Q: The target is a nucleotidyltransferase domain-containing protein from Clostridiaceae, with this sequence: MFQKPELEQIIRQIIEKYNPQDIYVFGSYAKGVVHRYSDIDLCLIVDVQNKRAFKRRLHLEIDYDVDLDIVVYTPEQWQKYNDDPARFANIIDREGESLIGRFH

The starting design is an 86-residue minibinder: SLEDLFKEIIRALKGRLPERSAEYFREFKRASSRDAQIQVLFQFLFSIAKAFRKSEGYEELKAEIRDLLAEVVDPEILKPMEDVLD

Predicted structure:
């Protein structure tokens, strides 16, 4: 799973700075279609009021050299939507992989 | 219809199609339910965001796609789709 050193380094910074409830990797990385130029797609479950402002702050504060895409849900939103087949959260839950246990 | 919406979004991209756009359209057409169609559309919107979020003019593209979505999708689904484009 951690075949790109950049992924591990990014996740450790996110945990240290924001202490999210969970982090999912999804997209090409979760599907095993990973190469040197692949995007890293992460879903953070974190209790923030303004997702857009949080994502802007994250991209300024986290050190990374890869294309990094961030999706954010609060714990309440994740619990409500992760098993709803009409929501993007369900795709992430079904096709992604939770990583938080690997870094504790 | 959701298919007409998909085609209008493709038209709005003016030939700048993200990778795998043809695969998403084929998946959309093979989908056996409205929920499956909506999930493919979510994936396509996310691929658009990934490809163009940092490009000049993305806010205008996003607004155009939002207007197309608003004509077709229920209000309950519109906001989540807008969020994927952010």
């Amino acid at each position: 799973m951690f075949q790109k050193p950049e992924l591990e380094q990014i996740i450790r910074q996110i945990i240290e700075k924001y202490n999210p409830q969970d982090i999912y990797v999804f997209g090409s990385y979760a599907k095993g279609v990973v190469h040197r130029y692949s995007d890293i797609d992460l879903c953070l479950i974190v209790d923030v009021q303004n997702k857009r402002a949080f994502k802007r702050r994250l991209h300024l504060e986290i050190d990374y050299d890869v294309d990094l895409d961030i999706v954010v849900y609060t714990p309440e939103q994740w619990q409500k939507y992760n098993d709803d087949p009409a929501r993007f959260a369900n795709i992430i839950d079904r096709e992604g992989e939770s990583l938080i246990g690997r870094f504790h | 219809s959701l298919e007409d919406l998909f085609k209008e979004i493709i038209r709005a991209l003016k030939g700048r199609l993200p990778e795998r756009s043809a695969e998403y359209f084929r998946e959309f057409k093979r989908a056996s339910s409205r929920d499956a169609q909506i999930q493919v559309l979510f994936q396509f919107l996310f691929s658009i965001a990934k490809a163009f979020r940092k490009s000049e003019g993305y806010e205008e593209l996003k607004a155009e796609i939002r207007d197309l979505l608003a004509e077709v999708v229920d209000p309950e689904i519109l906001k989540p789709m807008e969020d994927v484009l952010d």

What is the site like?

A: It combines a hydrophobic patch (target F26, V71, F88 and I91), an acidic cluster (D39, D41 and D69), a loop carrying P85, A86 and R87, and a basic helix (K51, R52 and K55). Every structure and binding outcome here is a computed prediction, with nothing measured experimentally.

Q: The first round is K50N. Binder K50 forms salt bridges with target D39 and D41 and rests against D69. Does the variant at least match the parent sequence, our best design so far?

A: No, it is predicted to fall short. Its placement on the target is uncertain, but losing the positive charge beside the acidic cluster is a likely cause.

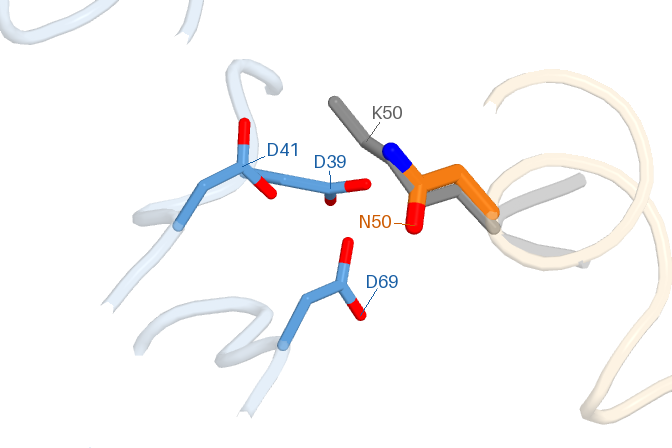
K50N near target D39, D41 and D69, with the old side chain gray, the new one orange and target residues blue. The close-ups each come from a single predicted structure, whose polar contacts are dashed; the text goes by what most predictions agree on, which may be fewer bonds.

Q: What is the consequence of K50V, which swaps that salt-bridging lysine for a small hydrophobic residue?

A: Reduced binding is predicted, with no reliable arrangement of the complex. Valine presumably cannot replace the charge pairing either.

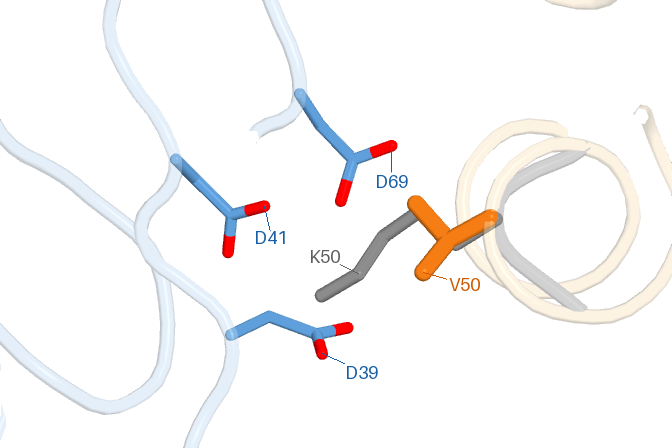
K50V overlaid on the earlier design's pose, with target D39, D41 and D69.

Q: Binder Q39, in helix 3, touches target P85 and I91 and hydrogen bonds to N90, R94 and the P85 backbone. Could Q39F tighten the hold?

A: No, the modelled hold is looser, and the docking is unresolved. A bulky nonpolar ring probably fits poorly among those polar groups.

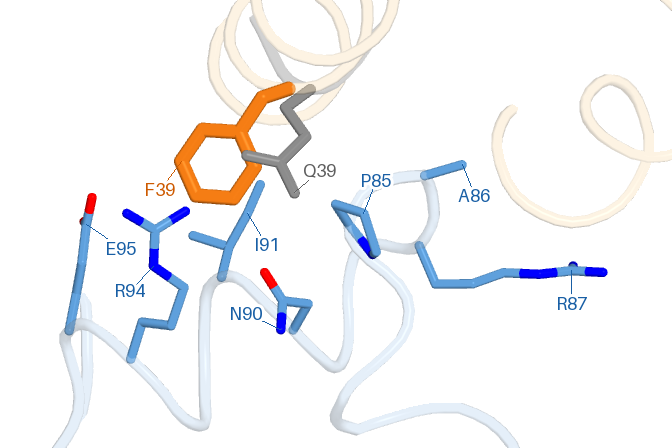
Q39F with target P85, N90, I91 and R94.

Q: Binder F42, on the same helix, lies against target R87 and F88. Is F42V at least as good as the parent sequence?

A: No, it is predicted to be worse. Its contacts are uncertain, but valine is probably too short to cover that surface.

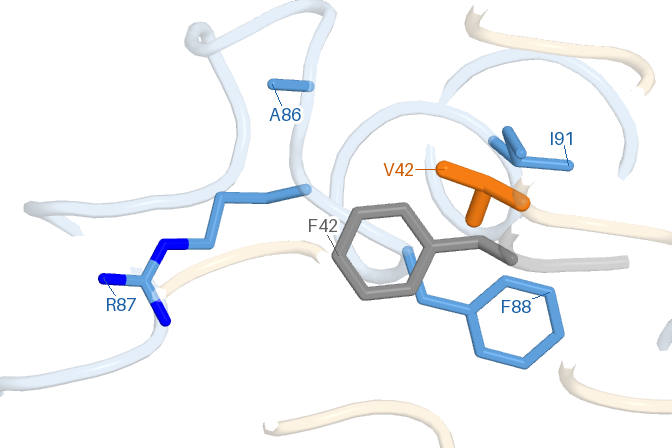
F42V with target A86, R87, F88 and I91.

Q: Binder I38, also in helix 3, grazes target A86. What does I38L do?

A: It enhances predicted binding and enters the parent sequence. Leucine also only grazes A86, so the contacts don't explain the gain.

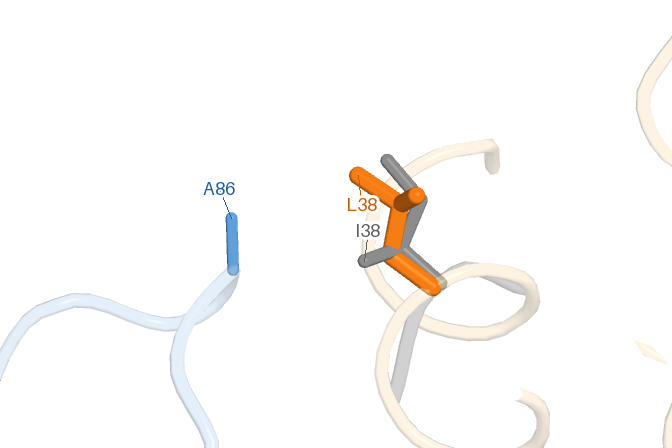
I38L beside target A86.

Q: Could K50Y, replacing the lysine at the target's acidic cluster with an aromatic residue, give a tighter hold?

A: No, a far looser one is predicted, with no dependable placement. The charge is lost again, and the ring may add crowding.

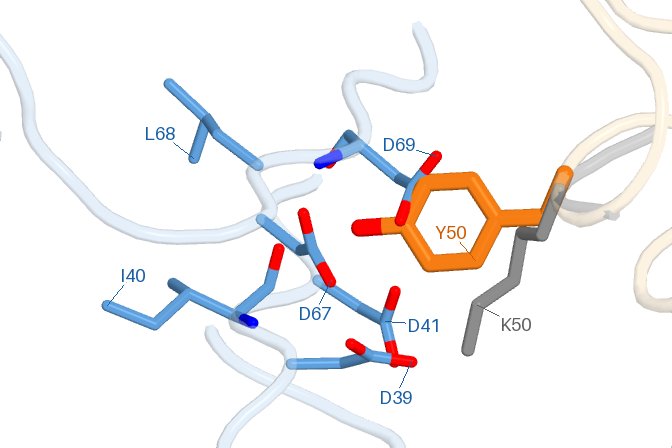
K50Y overlaid on the earlier design's pose, with target D39, D41 and D69.

Q: Binder E76, in helix 5, hydrogen bonds through its backbone to target R87. Does E76G keep up with the parent sequence?

A: Yes, it roughly matches it in the prediction, though it isn't carried forward. The backbone bond survives, suggesting the glutamate side chain is dispensable.

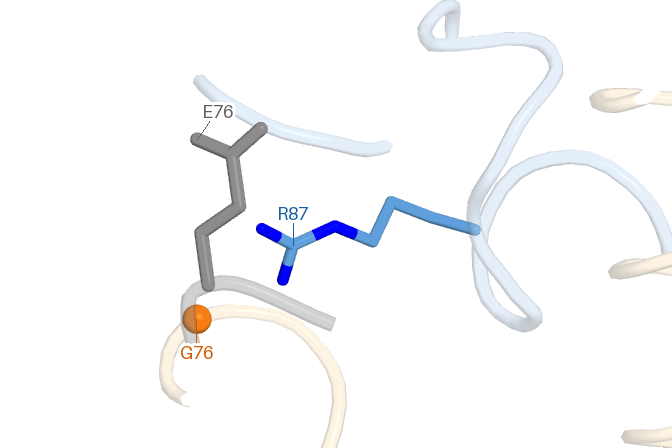
E76G beside target R87.

Q: Next door, binder I77 lightly brushes target R87. What follows from I77R?

A: Greatly reduced binding is predicted, and the complex is poorly defined. Repulsion between the new arginine and R87 is a plausible cause.

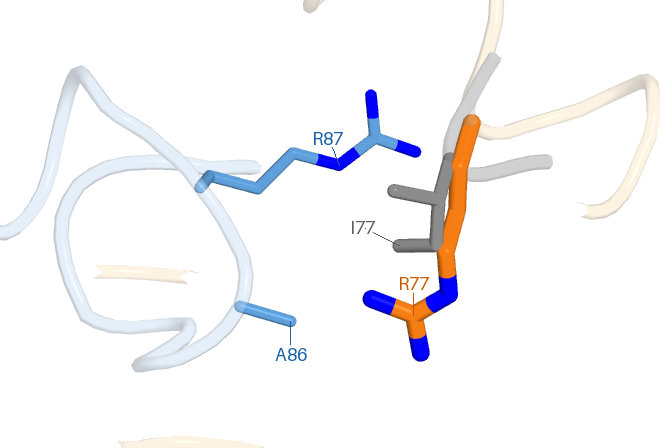
I77R with target A86 and R87.

Q: Could E76K, at the position whose backbone bonds to target R87, strengthen the grip?

A: No, the computed grip is weaker. The hydrogen bond gives way to a faint contact. Since glycine is tolerated, the added positive charge is a likelier cause than the missing acid.

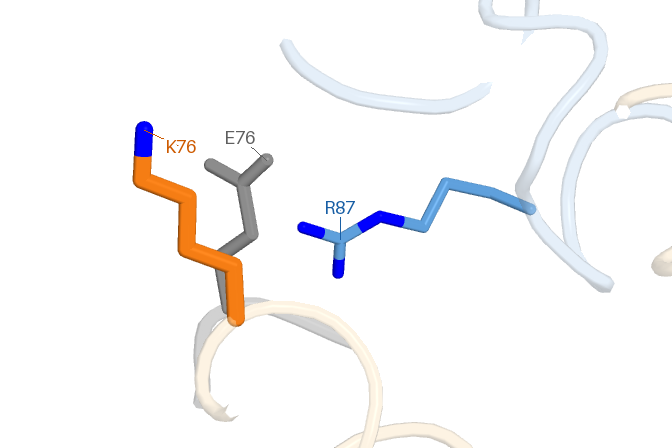
E76K beside target R87.

Q: Q39M replaces the glutamine bonded to target P85, N90 and R94. Does it meet the standard of the parent sequence?

A: No, it is predicted to fall far short, without a settled position on the target. Methionine is flexible, so the trouble may be a sizeable nonpolar group in polar surroundings, whatever its shape.

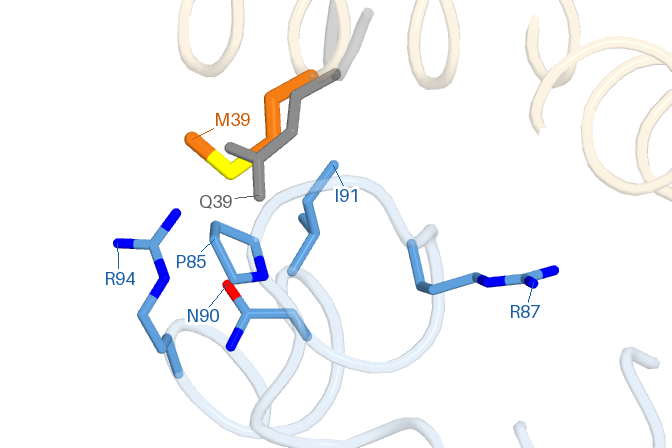
Q39M with target P85, N90, I91 and R94.

Q: Binder Q43 sits against target I91, and binder R53, in a loop, forms a salt bridge with target D69. What is the effect of Q43Y and R53L together?

A: Predicted binding drops sharply, and no trustworthy contacts emerge. Added bulk at 43 or the lost salt bridge could be responsible, but this round cannot separate them.

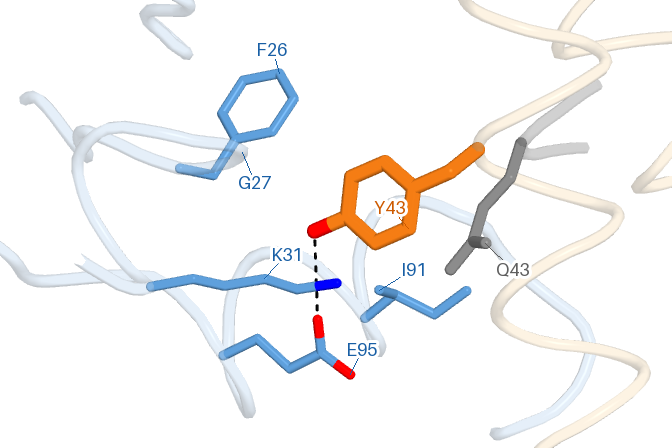
Q43Y with target F26, K31, I91 and E95.

Q: Binder K62, in helix 4, lies near target R52, another positive charge. Could K62D tighten the hold?

A: No, the predicted hold is far looser, and the binder's placement is unclear. Simple charge pairing would suggest the opposite, so the contacts don't explain this.

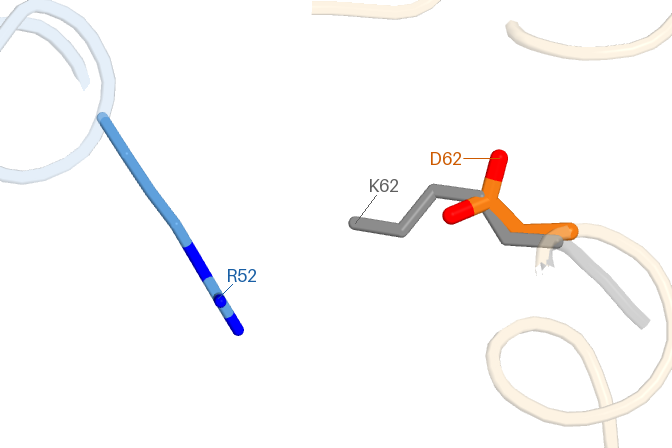
K62D beside target R52.

Q: Binder D83, in helix 5, just reaches target K51. Is D83L at least level with the parent sequence?

A: No, it is predicted to be worse. Leucine only skims target K51 and K55, and an acid probably suits those lysines better.

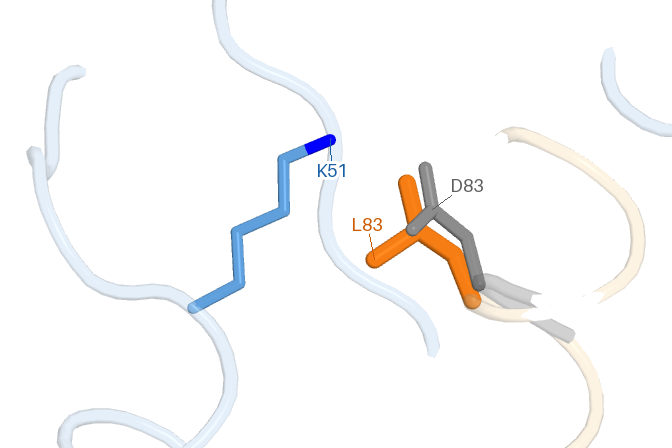
D83L beside target K51.

Q: Binder I77 brushes target R87, while binder K79 has no lasting target contact. What do I77Y and K79E do together?

A: They greatly enhance predicted binding, and both join the parent sequence. Y77 lies against target A86 and R87, while E79 still has no steady partner. Elsewhere, binder L38 settles against target A86, binder Q39 bonds to the target R87 backbone, and binder D83 forms a salt bridge with target K51. The ring may seat the target loop better, but neither mutation is tested alone.

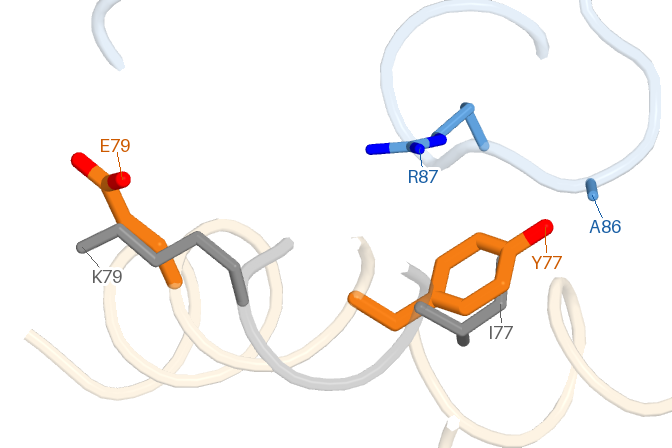
The I77Y and K79E variant with target A86 and R87.

Q: Binder F46, in helix 3, contacts target F26, D41, D69, V71 and F88. Could F46Y give a firmer hold?

A: No, the modelled hold stays similar, so F46 remains. Tyrosine adds a hydrogen bond to D41 and keeps the packing except at D69. The bond may only repay the cost of taking the hydroxyl out of water.

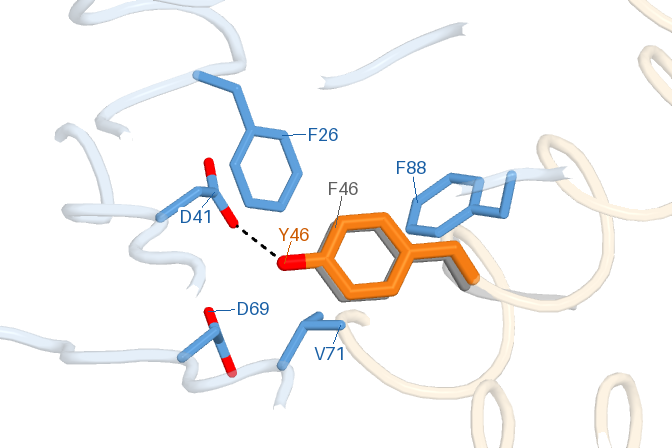
F46Y with target F26, D41, D69, V71 and F88.

Q: Binder Q39 now bonds to target N90, R94 and the backbones of P85 and R87. Does Q39S measure up to the parent sequence?

A: Yes, it is predicted to be about equal, but isn't kept. Serine makes only glancing contacts with target P85, A86, I91 and R94, while binder F42 gains contact with A86. The glutamine's bonds seem dispensable in this parent sequence, so nonpolar bulk may better explain Q39F and Q39M.

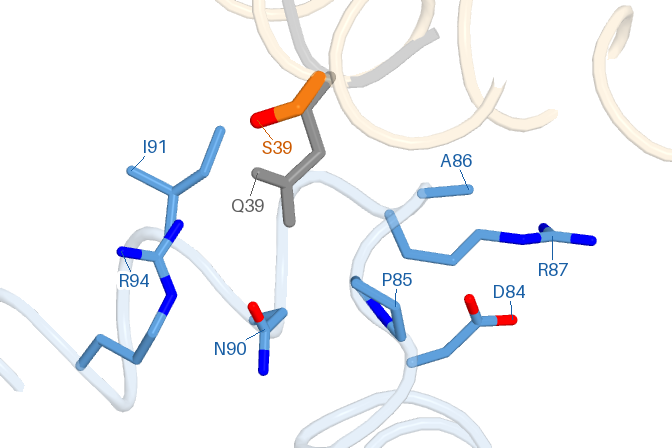
Q39S with target P85, A86, R87, N90, I91 and R94.

Q: Binder P80, in helix 5, has only a light contact with target R87. How does P80E affect binding?

A: Predicted binding improves, and the mutation is carried forward. E80 forms a salt bridge with target R87, hydrogen bonds to Y73 and the backbones of F88 and A89, and nestles against Y73, R87 and F88. Binder E79 gains a hydrogen bond to target Q77, the binder E76 backbone bonds to R87, and binder D83 presses against target K51. The carboxylate probably helps by satisfying both a positive charge and nearby hydrogen bond donors.

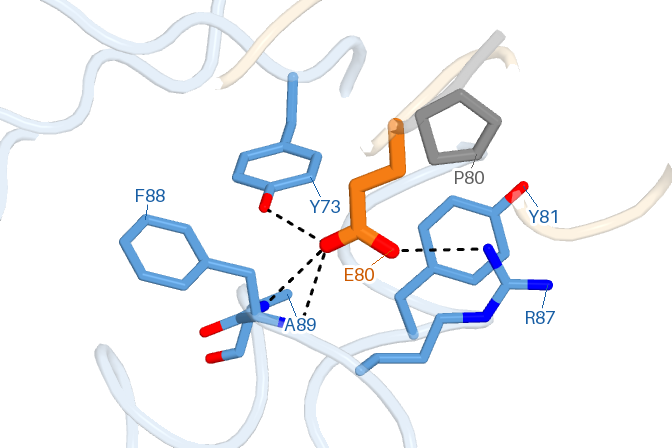
P80E with target Y73, R87, F88 and A89.

Q: One turn along, binder V84 rests on target F88. Could V84Y tighten the hold?

A: No, it is predicted to be far looser. Y84 contacts target V71, Y73 and F88 and hydrogen bonds to Y73, while binder Q43 reaches F88 and binder E76 forms a salt bridge with target R87. However, binder E80 loses its packing against R87 and F88 and its bond to the F88 backbone. The larger ring seems to displace a more valuable neighbour.

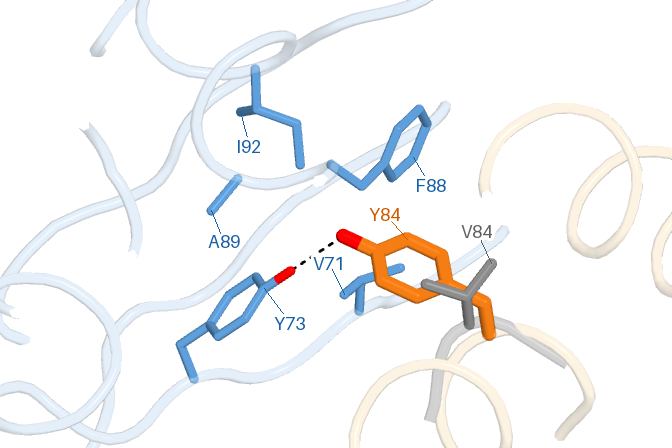
V84Y with target V71, Y73 and F88.

Q: Binder K50 still pairs with target D39 and D41. Does K50P at least equal the parent sequence?

A: No, it is predicted to fall short. Proline loses those salt bridges and scarcely reaches target D69. Binder D83 switches its salt bridge from target K51 to K55 and bonds to the target V72 backbone, while binder E79 pairs with K51. These shifts apparently cannot make up for the missing lysine.

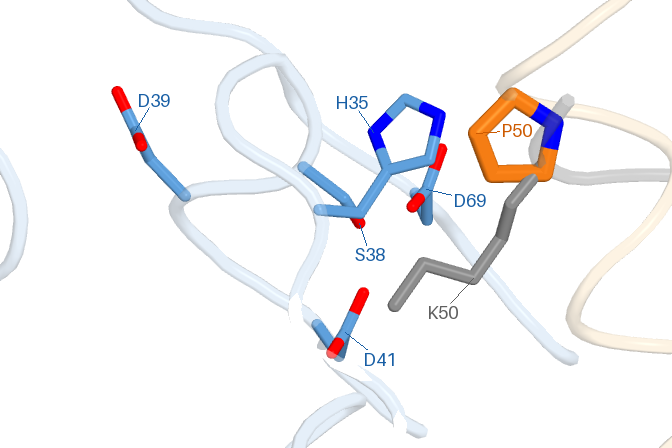
K50P with target D39, D41 and D69.

Q: Which design is best overall?

A: The one carrying I38L, I77Y, K79E and P80E, which is predicted to bind far better than the start and has a confidently modelled interface: SLEDLFKEIIRALKGRLPERSAEYFREFKRASSRDAQLQVLFQFLFSIAKAFRKSEGYEELKAEIRDLLAEVVDPEYLEEMEDVLD

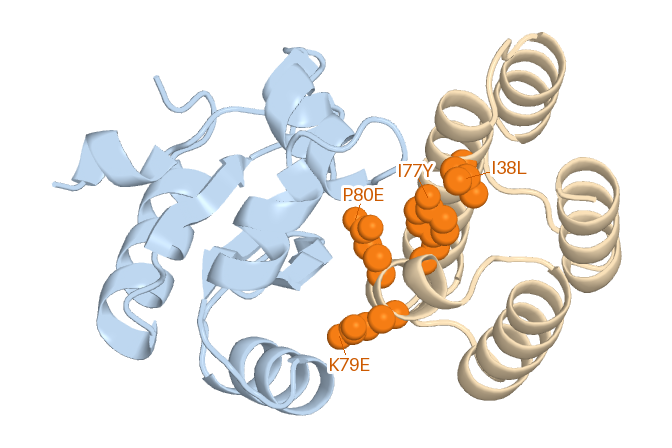
The final complex, with the target pale blue, the binder pale orange and side chains that differ from the start as orange spheres.

Q: What does this target want from a binder?

A: On binder helix 3, the predictions favor aromatic rings at 42 and 46, around target F88, and lysine at 50 for the acidic cluster. Position 46 accepts phenylalanine or tyrosine, 38 prefers leucine to isoleucine, and 39 suits a polar residue, either glutamine or, in the one setting tried, serine.

On binder helix 5, they favor glutamate at 80 to engage target Y73, R87 and the nearby backbone, and Y77 against the target loop, in combination with E79. They also favor aspartate at 83, facing the basic helix, and a compact valine at 84.

The predictions argue against replacing binder K50, shrinking F42, placing nonpolar bulk at 39 or tyrosine at 84, and adding positive charge at 76 or 77 near target R87. They also disfavor K62D and the pairing of Q43Y with R53L. New contacts appear to help most when they leave the existing ones intact.